# Mutating a minibinder against YhcF

The target was the DNA-binding transcriptional regulator YhcF (GntR family), from Actinomycetota.

Target sequence: MLISIDPAEETPLFEQIAASVRSGIMDGSISAGDRMPTAKVLCASLGVNRNTVLHAYQMLRDEGLLELRRGRGATITERAGTLARLSDAVRGLVDEARALGVSADTLARLIRESYPRDLADSPMAATVPVPAPGRVSRHTEGESR

Starting binder: GIRIRRVAKNHWLLRDENSPRPFLLVPKGKSPEDFPIPKSFSPKITERVRRVILEDLEEDEEQ

All structures and effects on binding described here were predicted by computer, not measured in a laboratory.

## Candidate 1

The model suggested that P22N/P38F hindered recognition of the target. Binder P22, in the third strand, had touched target I5 and L46 and made a backbone hydrogen bond to S4, while binder loop residue P38 rested on target L2. The mutant had no reliable placement. Polar asparagine may have suited the greasy patch poorly, or phenylalanine may have been too bulky.

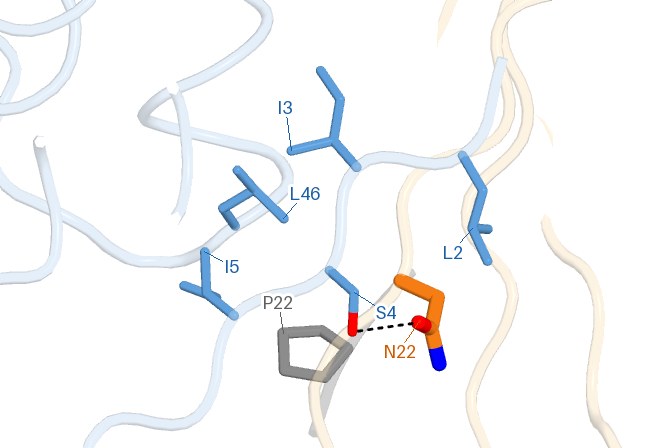
P22N beside target S4, I5 and L46, with the old side chain gray, the new one orange and target residues blue. The close-ups each come from a single predicted structure, whose polar contacts are dashed; the description keeps to bonds found in a majority of the models.

## Candidate 2

Compared with the starting design, R15I/L25A/P36E showed a loss of predicted affinity. Binder L25 and P36 had covered target L2 and M1, respectively, whereas binder R15 had no steady partner. Losing hydrophobic cover was a plausible cause, but the new complex was too uncertain to interpret.

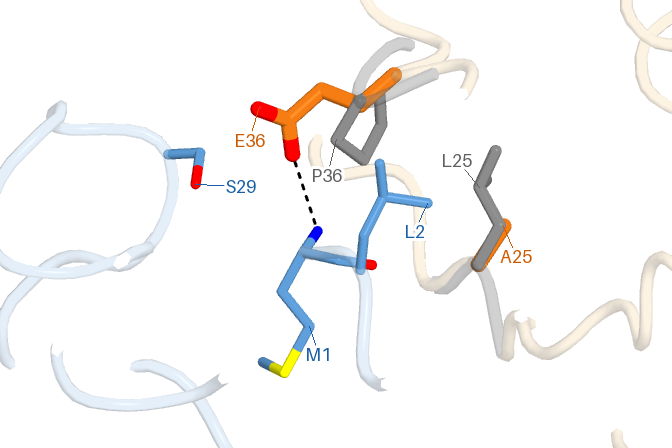
P36E and L25A near target M1, L2 and S29.

## Candidate 3

What L24M/K28L/P36Y did to predicted binding was weaken it greatly. Binder L24 had paired backbones with target I3 and nestled against P37, S45 and L46. In the binder's loop, K28 had hydrogen-bonded to target S31, and P36 had touched target M1. No convincing arrangement remained. Leucine could not supply lysine's side-chain hydrogen bond, though any of these mutations could have contributed.

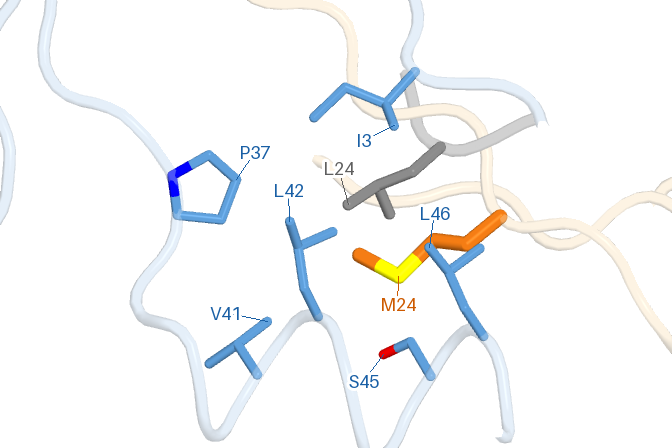
L24M among target I3, P37, S45 and L46.

## Candidate 4

With L13A/F23Y/P36E, binding rose, per the model. Binder A13 still touched target S45, and binder Y23 kept the aromatic contact with target L2 and S4. The binder's new E36 hydrogen-bonded to the backbone of target M1, something proline's side chain could not do, and leaned on target S29.

Elsewhere, binder R5 gained a hydrogen bond to the backbone of target A44, binder L24 reached target V41, and binder P22 lost its bond to target S4. The added polar contacts may have helped, but no mutation could take sole credit. All three were carried forward in the best design so far.

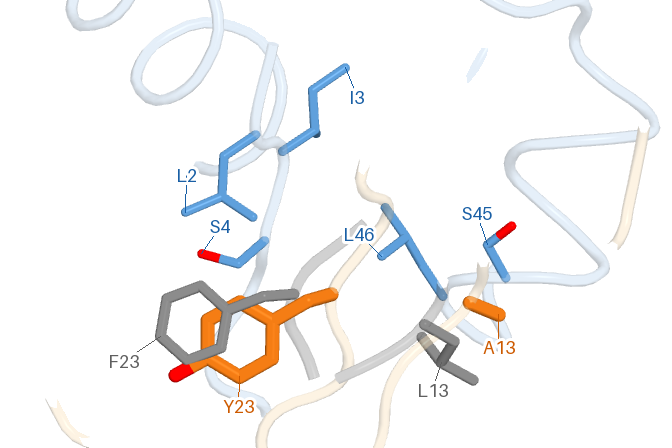
F23Y and L13A with target L2, S4 and S45.

## Candidate 5

Next came K9R/L25A/E47R, and the predicted call was reduced binding. Binder positions 9 and 47 had no stable target contact before or after. Alanine at binder position 25 only grazed target M1 and L2, where leucine had sat against L2, so thinner hydrophobic packing was one possible explanation.

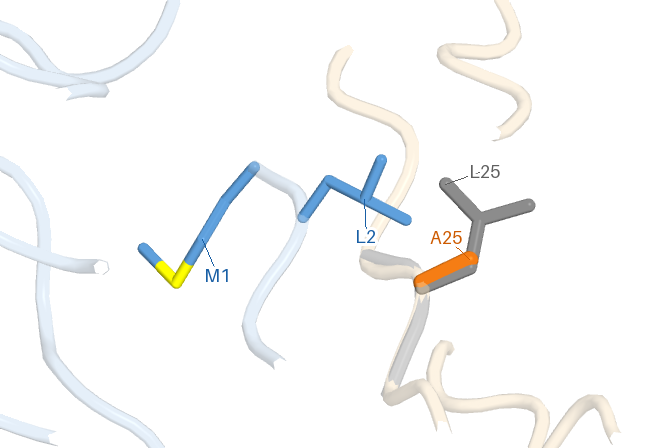
L25A beside target M1 and L2.

## Candidate 6

The binder carrying R15E/V26F fell far short of the best design so far in predicted binding. Binder V26 had lain against target M1 and paired with its backbone, while binder R15 only brushed target L46. The model could not settle on a complex. Replacing compact, strand-favoring valine with a large ring may have disrupted the pairing, although the charge reversal could also have mattered.

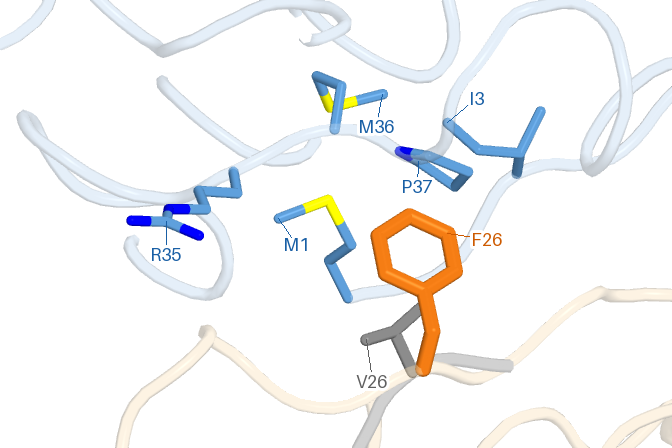
V26F near target M1, I3 and P37.

## Candidate 7

The model suggested that R15S/K28V/P38I severely hindered recognition. Binder K28 had hydrogen-bonded to target S31 and the backbone of G28 while lying against S29. Binder P38 had met target L2, and binder R15 was peripheral. The mutant's position was uncertain, but short, nonpolar valine seemed a poor partner for that polar target loop.

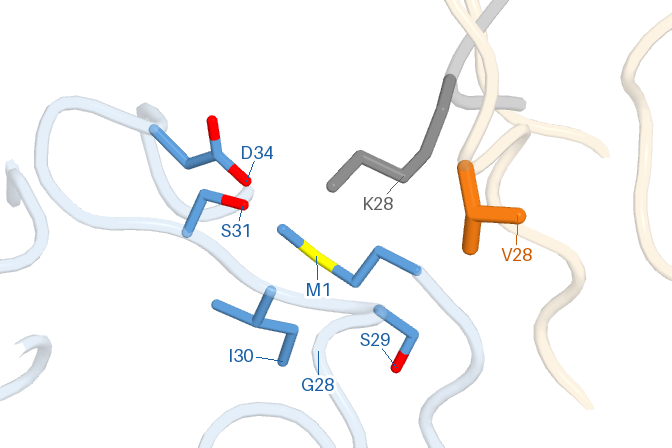
K28V, laid onto the earlier design's pose, near target G28, S29 and S31.

## Candidate 8

Compared with the best design so far, R5E/K28H showed a large loss of predicted affinity. Both mutations replaced long, positive hydrogen-bond donors: binder R5 had reached the backbone of target A44, and binder K28 had reached target G28 and S31. No dependable pose emerged, perhaps because glutamate could not donate such a bond and histidine lacked the reach.

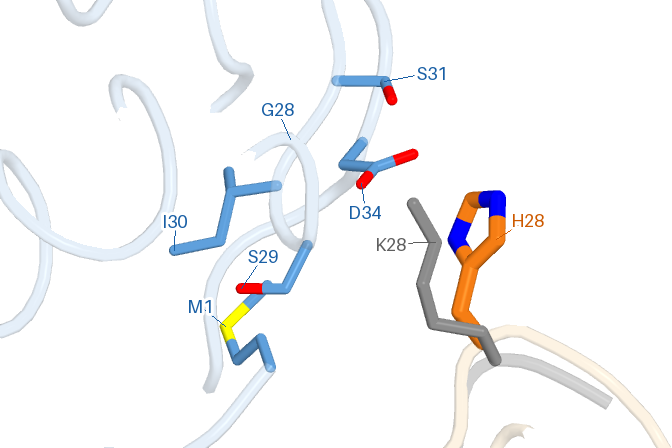
K28H beside target G28, S29 and S31.

## Candidate 9

The effect of V7Y/P20I/K28L was to weaken modelled binding sharply. Binder V7 had skimmed target V41, A44 and S45, and binder P20 had skimmed target D6 and P7. The new contacts could not be trusted. Larger residues may have crowded these edges, but losing binder K28 was again a suspect.

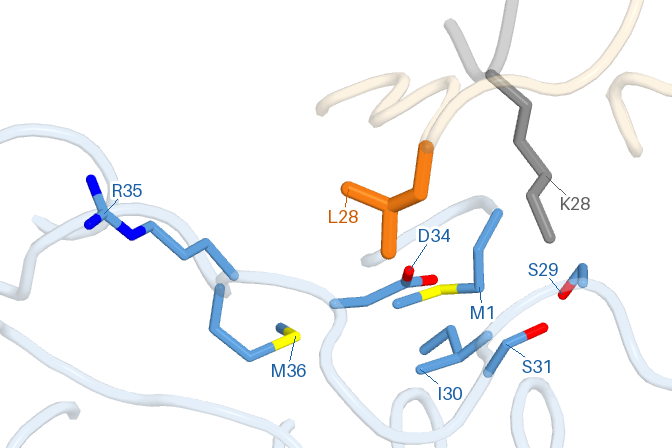
K28L near target S29, S31 and D34.

## Candidate 10

When A8V/L25F was tried, binding dropped, per the model. Binder V8 made fuller contact with target V41, and binder F25 still lay on target L2. However, binder E36 lost its hold on target M1 and S29. Extra hydrophobic bulk may thus have come at the expense of contacts elsewhere.

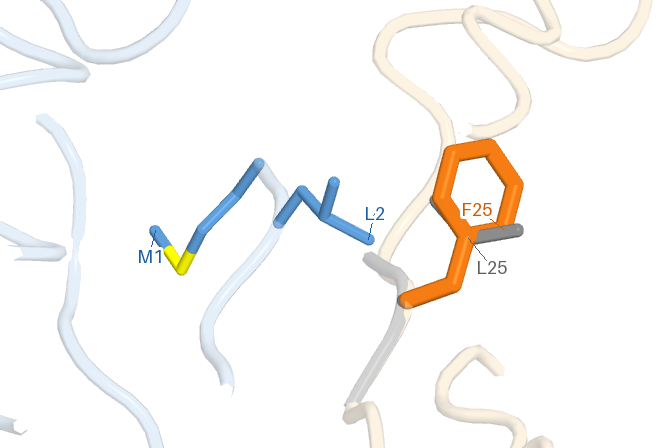
L25F with target M1 and L2.

## Candidate 11

For D56S/E62A, the predicted call was enhanced binding. Both positions lay in the binder's helix and had no steady contact with the target in either form. The mutations removed negative charge, but the contacts did not explain the gain. Both were kept, making this the best design so far.

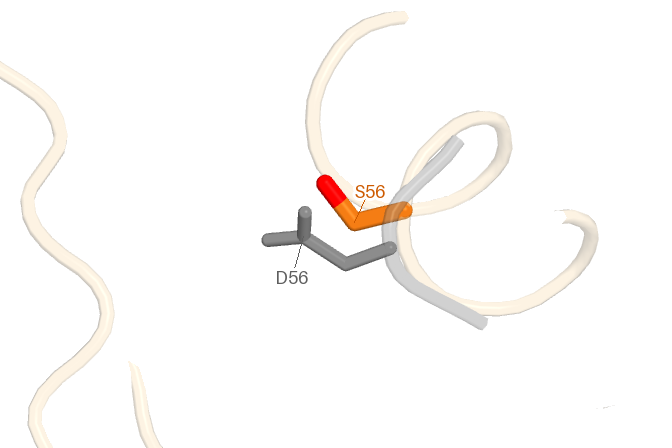
D56S, with no target residue close enough to be drawn.

## Candidate 12

The binder carrying R5Y/V7T/K28R greatly underperformed the best design so far in modelled binding. Binder R5 and V7 had faced the target helix around A44, and binder K28 the target loop around S29. The mutant could not be placed with confidence. Arginine preserved the positive charge at position 28, so that charge alone was not enough in this combination.

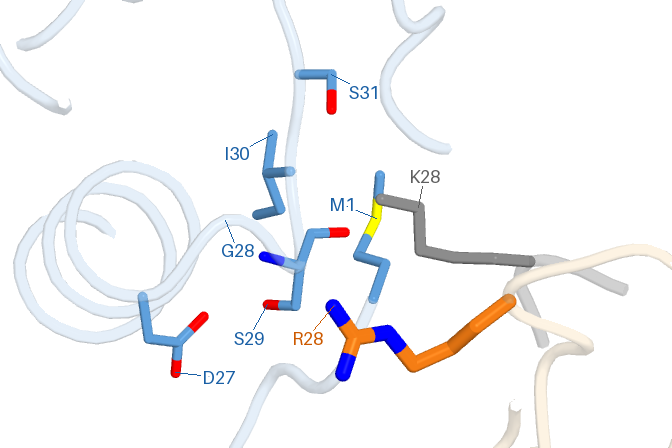
K28R, laid onto the earlier design's pose, near target G28, S29 and S31.

## Candidate 13

The model suggested that L24T/K28L/E36W strongly hindered recognition. Binder L24 had fitted against target P37, V41, L42 and S45, a largely hydrophobic patch that small, polar threonine would probably fill poorly. The other mutations removed side chains that had hydrogen-bonded to target G28, S31 and M1. Without a credible complex, these losses could not be separated.

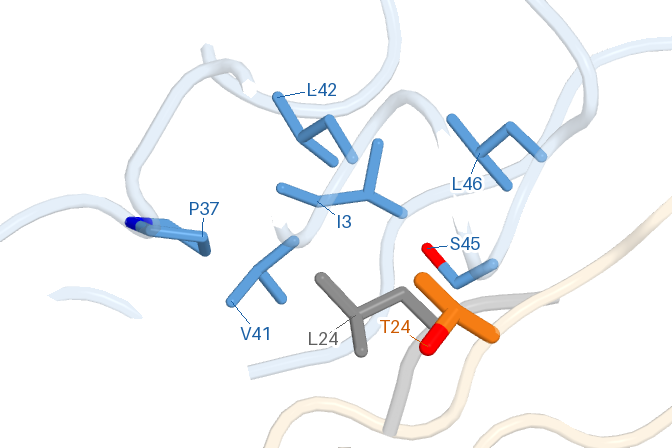
L24T, laid onto the earlier design's pose, among target P37, V41, L42 and S45.

## Candidate 14

Compared with the best design so far, P20G/L25A showed essentially no change in predicted affinity. Binder G20 gave up proline's faint contact with target D6 and P7, binder A25 scarcely reached target M1 and L2, and binder Y23 slipped off L2. L25A had appeared in weaker candidates, so either their other mutations mattered or glycine compensated here. The pair was not adopted.

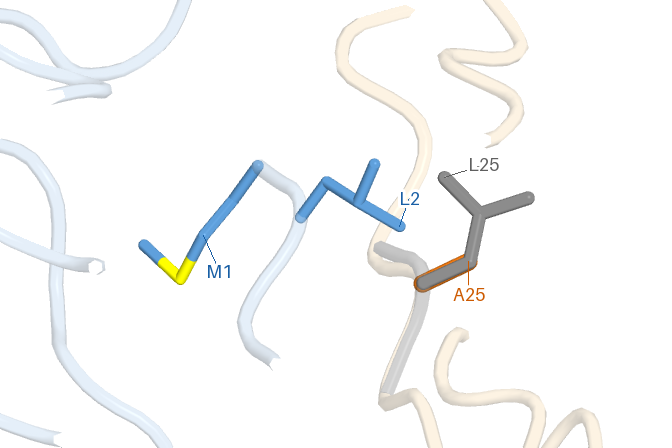
L25A next to target M1 and L2.

## Candidate 15

What R5Y/R21Y/L24I did to computed binding was weaken it substantially. Binder R5 had bonded to the backbone of target A44, and binder R21 had rested on acidic target D6. No clear binding mode survived. Tyrosine may have replaced these arginines poorly, or isoleucine's different branching may have misfitted the patch around target V41 and L42.

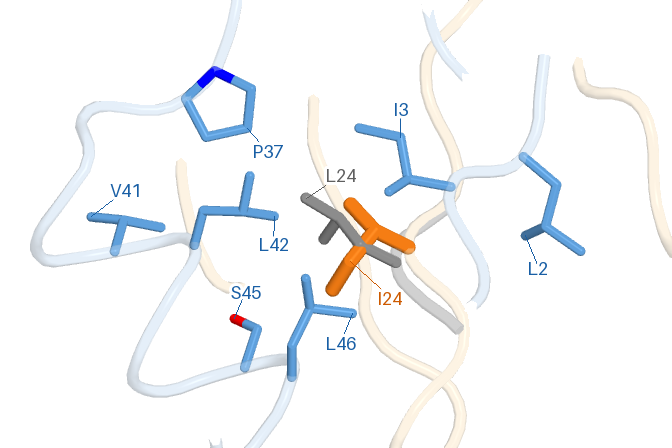
L24I among target I3, P37, V41 and L42.

## Candidate 16

With P20G/F35I, binding rose, according to the model. Neither new residue held a target contact, but their neighbors shifted. Binder R21 gained a hydrogen bond to the backbone of target I5, and binder E36 went from touching target S29 to hydrogen-bonding with it. Glycine may have loosened the third strand usefully, though the loop mutation could equally have mattered. Both were carried forward.

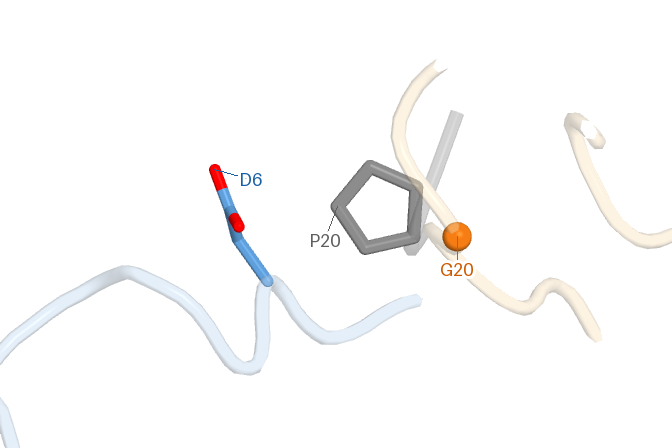
P20G near target D6.

## Candidate 17

For G20Y/V26L, the predicted call was greatly reduced binding. Binder Y20 found no steady partner, while binder L26 kept the backbone pairing and packing with target M1 and also reached target P37. These contacts did not account for the drop, though lost glycine flexibility or leucine's weaker strand preference might have contributed.

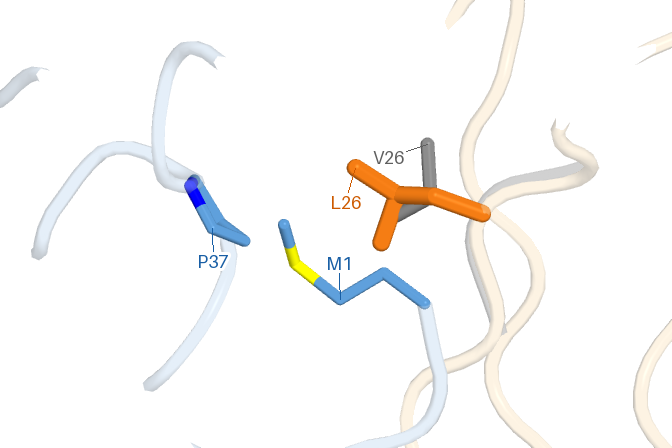
V26L beside target M1 and P37.

## The resulting design

Candidate 16 was the best overall, with far better predicted binding than the start. It carried L13A/P20G/F23Y/F35I/P36E/D56S/E62A.

Final binder: GIRIRRVAKNHWALRDENSGRPYLLVPKGKSPEDIEIPKSFSPKITERVRRVILESLEEDEAQ

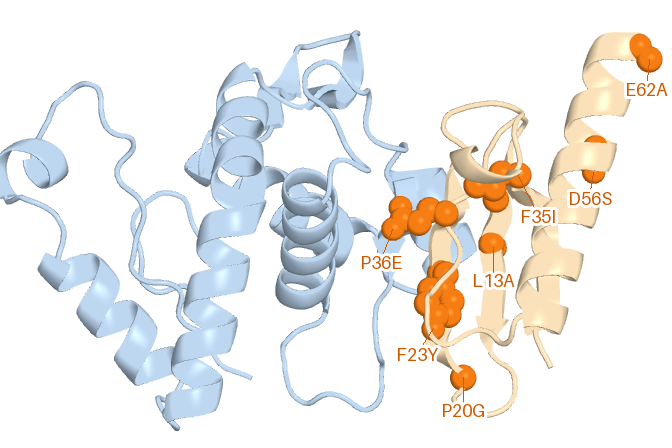
The final complex, with the target pale blue, the binder pale orange and side chains that differ from the start as orange spheres.

## What YhcF wanted from a binder

The predictions favored a binder strand running along the target's N-terminus, with binder L24 and V26 pairing backbones with target I3 and M1. Leucine at 24 suited the patch of target P37, V41 and L42, and compact valine suited position 26. Binder Y23, L25 and P38 gave target L2 aromatic and aliphatic cover, while binder P22 met target I5, P7 and L46. Binder H11 lay on target P37 and V41, and a small alanine at 13 sufficed against target S45.

Around this core, the predictions favored long polar side chains: binder R5 for the backbone of target A44, R21 for target S4 and I5, K28 for the backbone of target G28, and E36 for target S29. A less acidic binder helix and the G20/I35 pair were also favored, without steady target contacts of their own.

The changes to avoid were replacements of binder R5, L24, V26 or K28, even by similar residues. Every candidate that altered one was predicted to bind far worse, although each carried other mutations that may have shared the blame.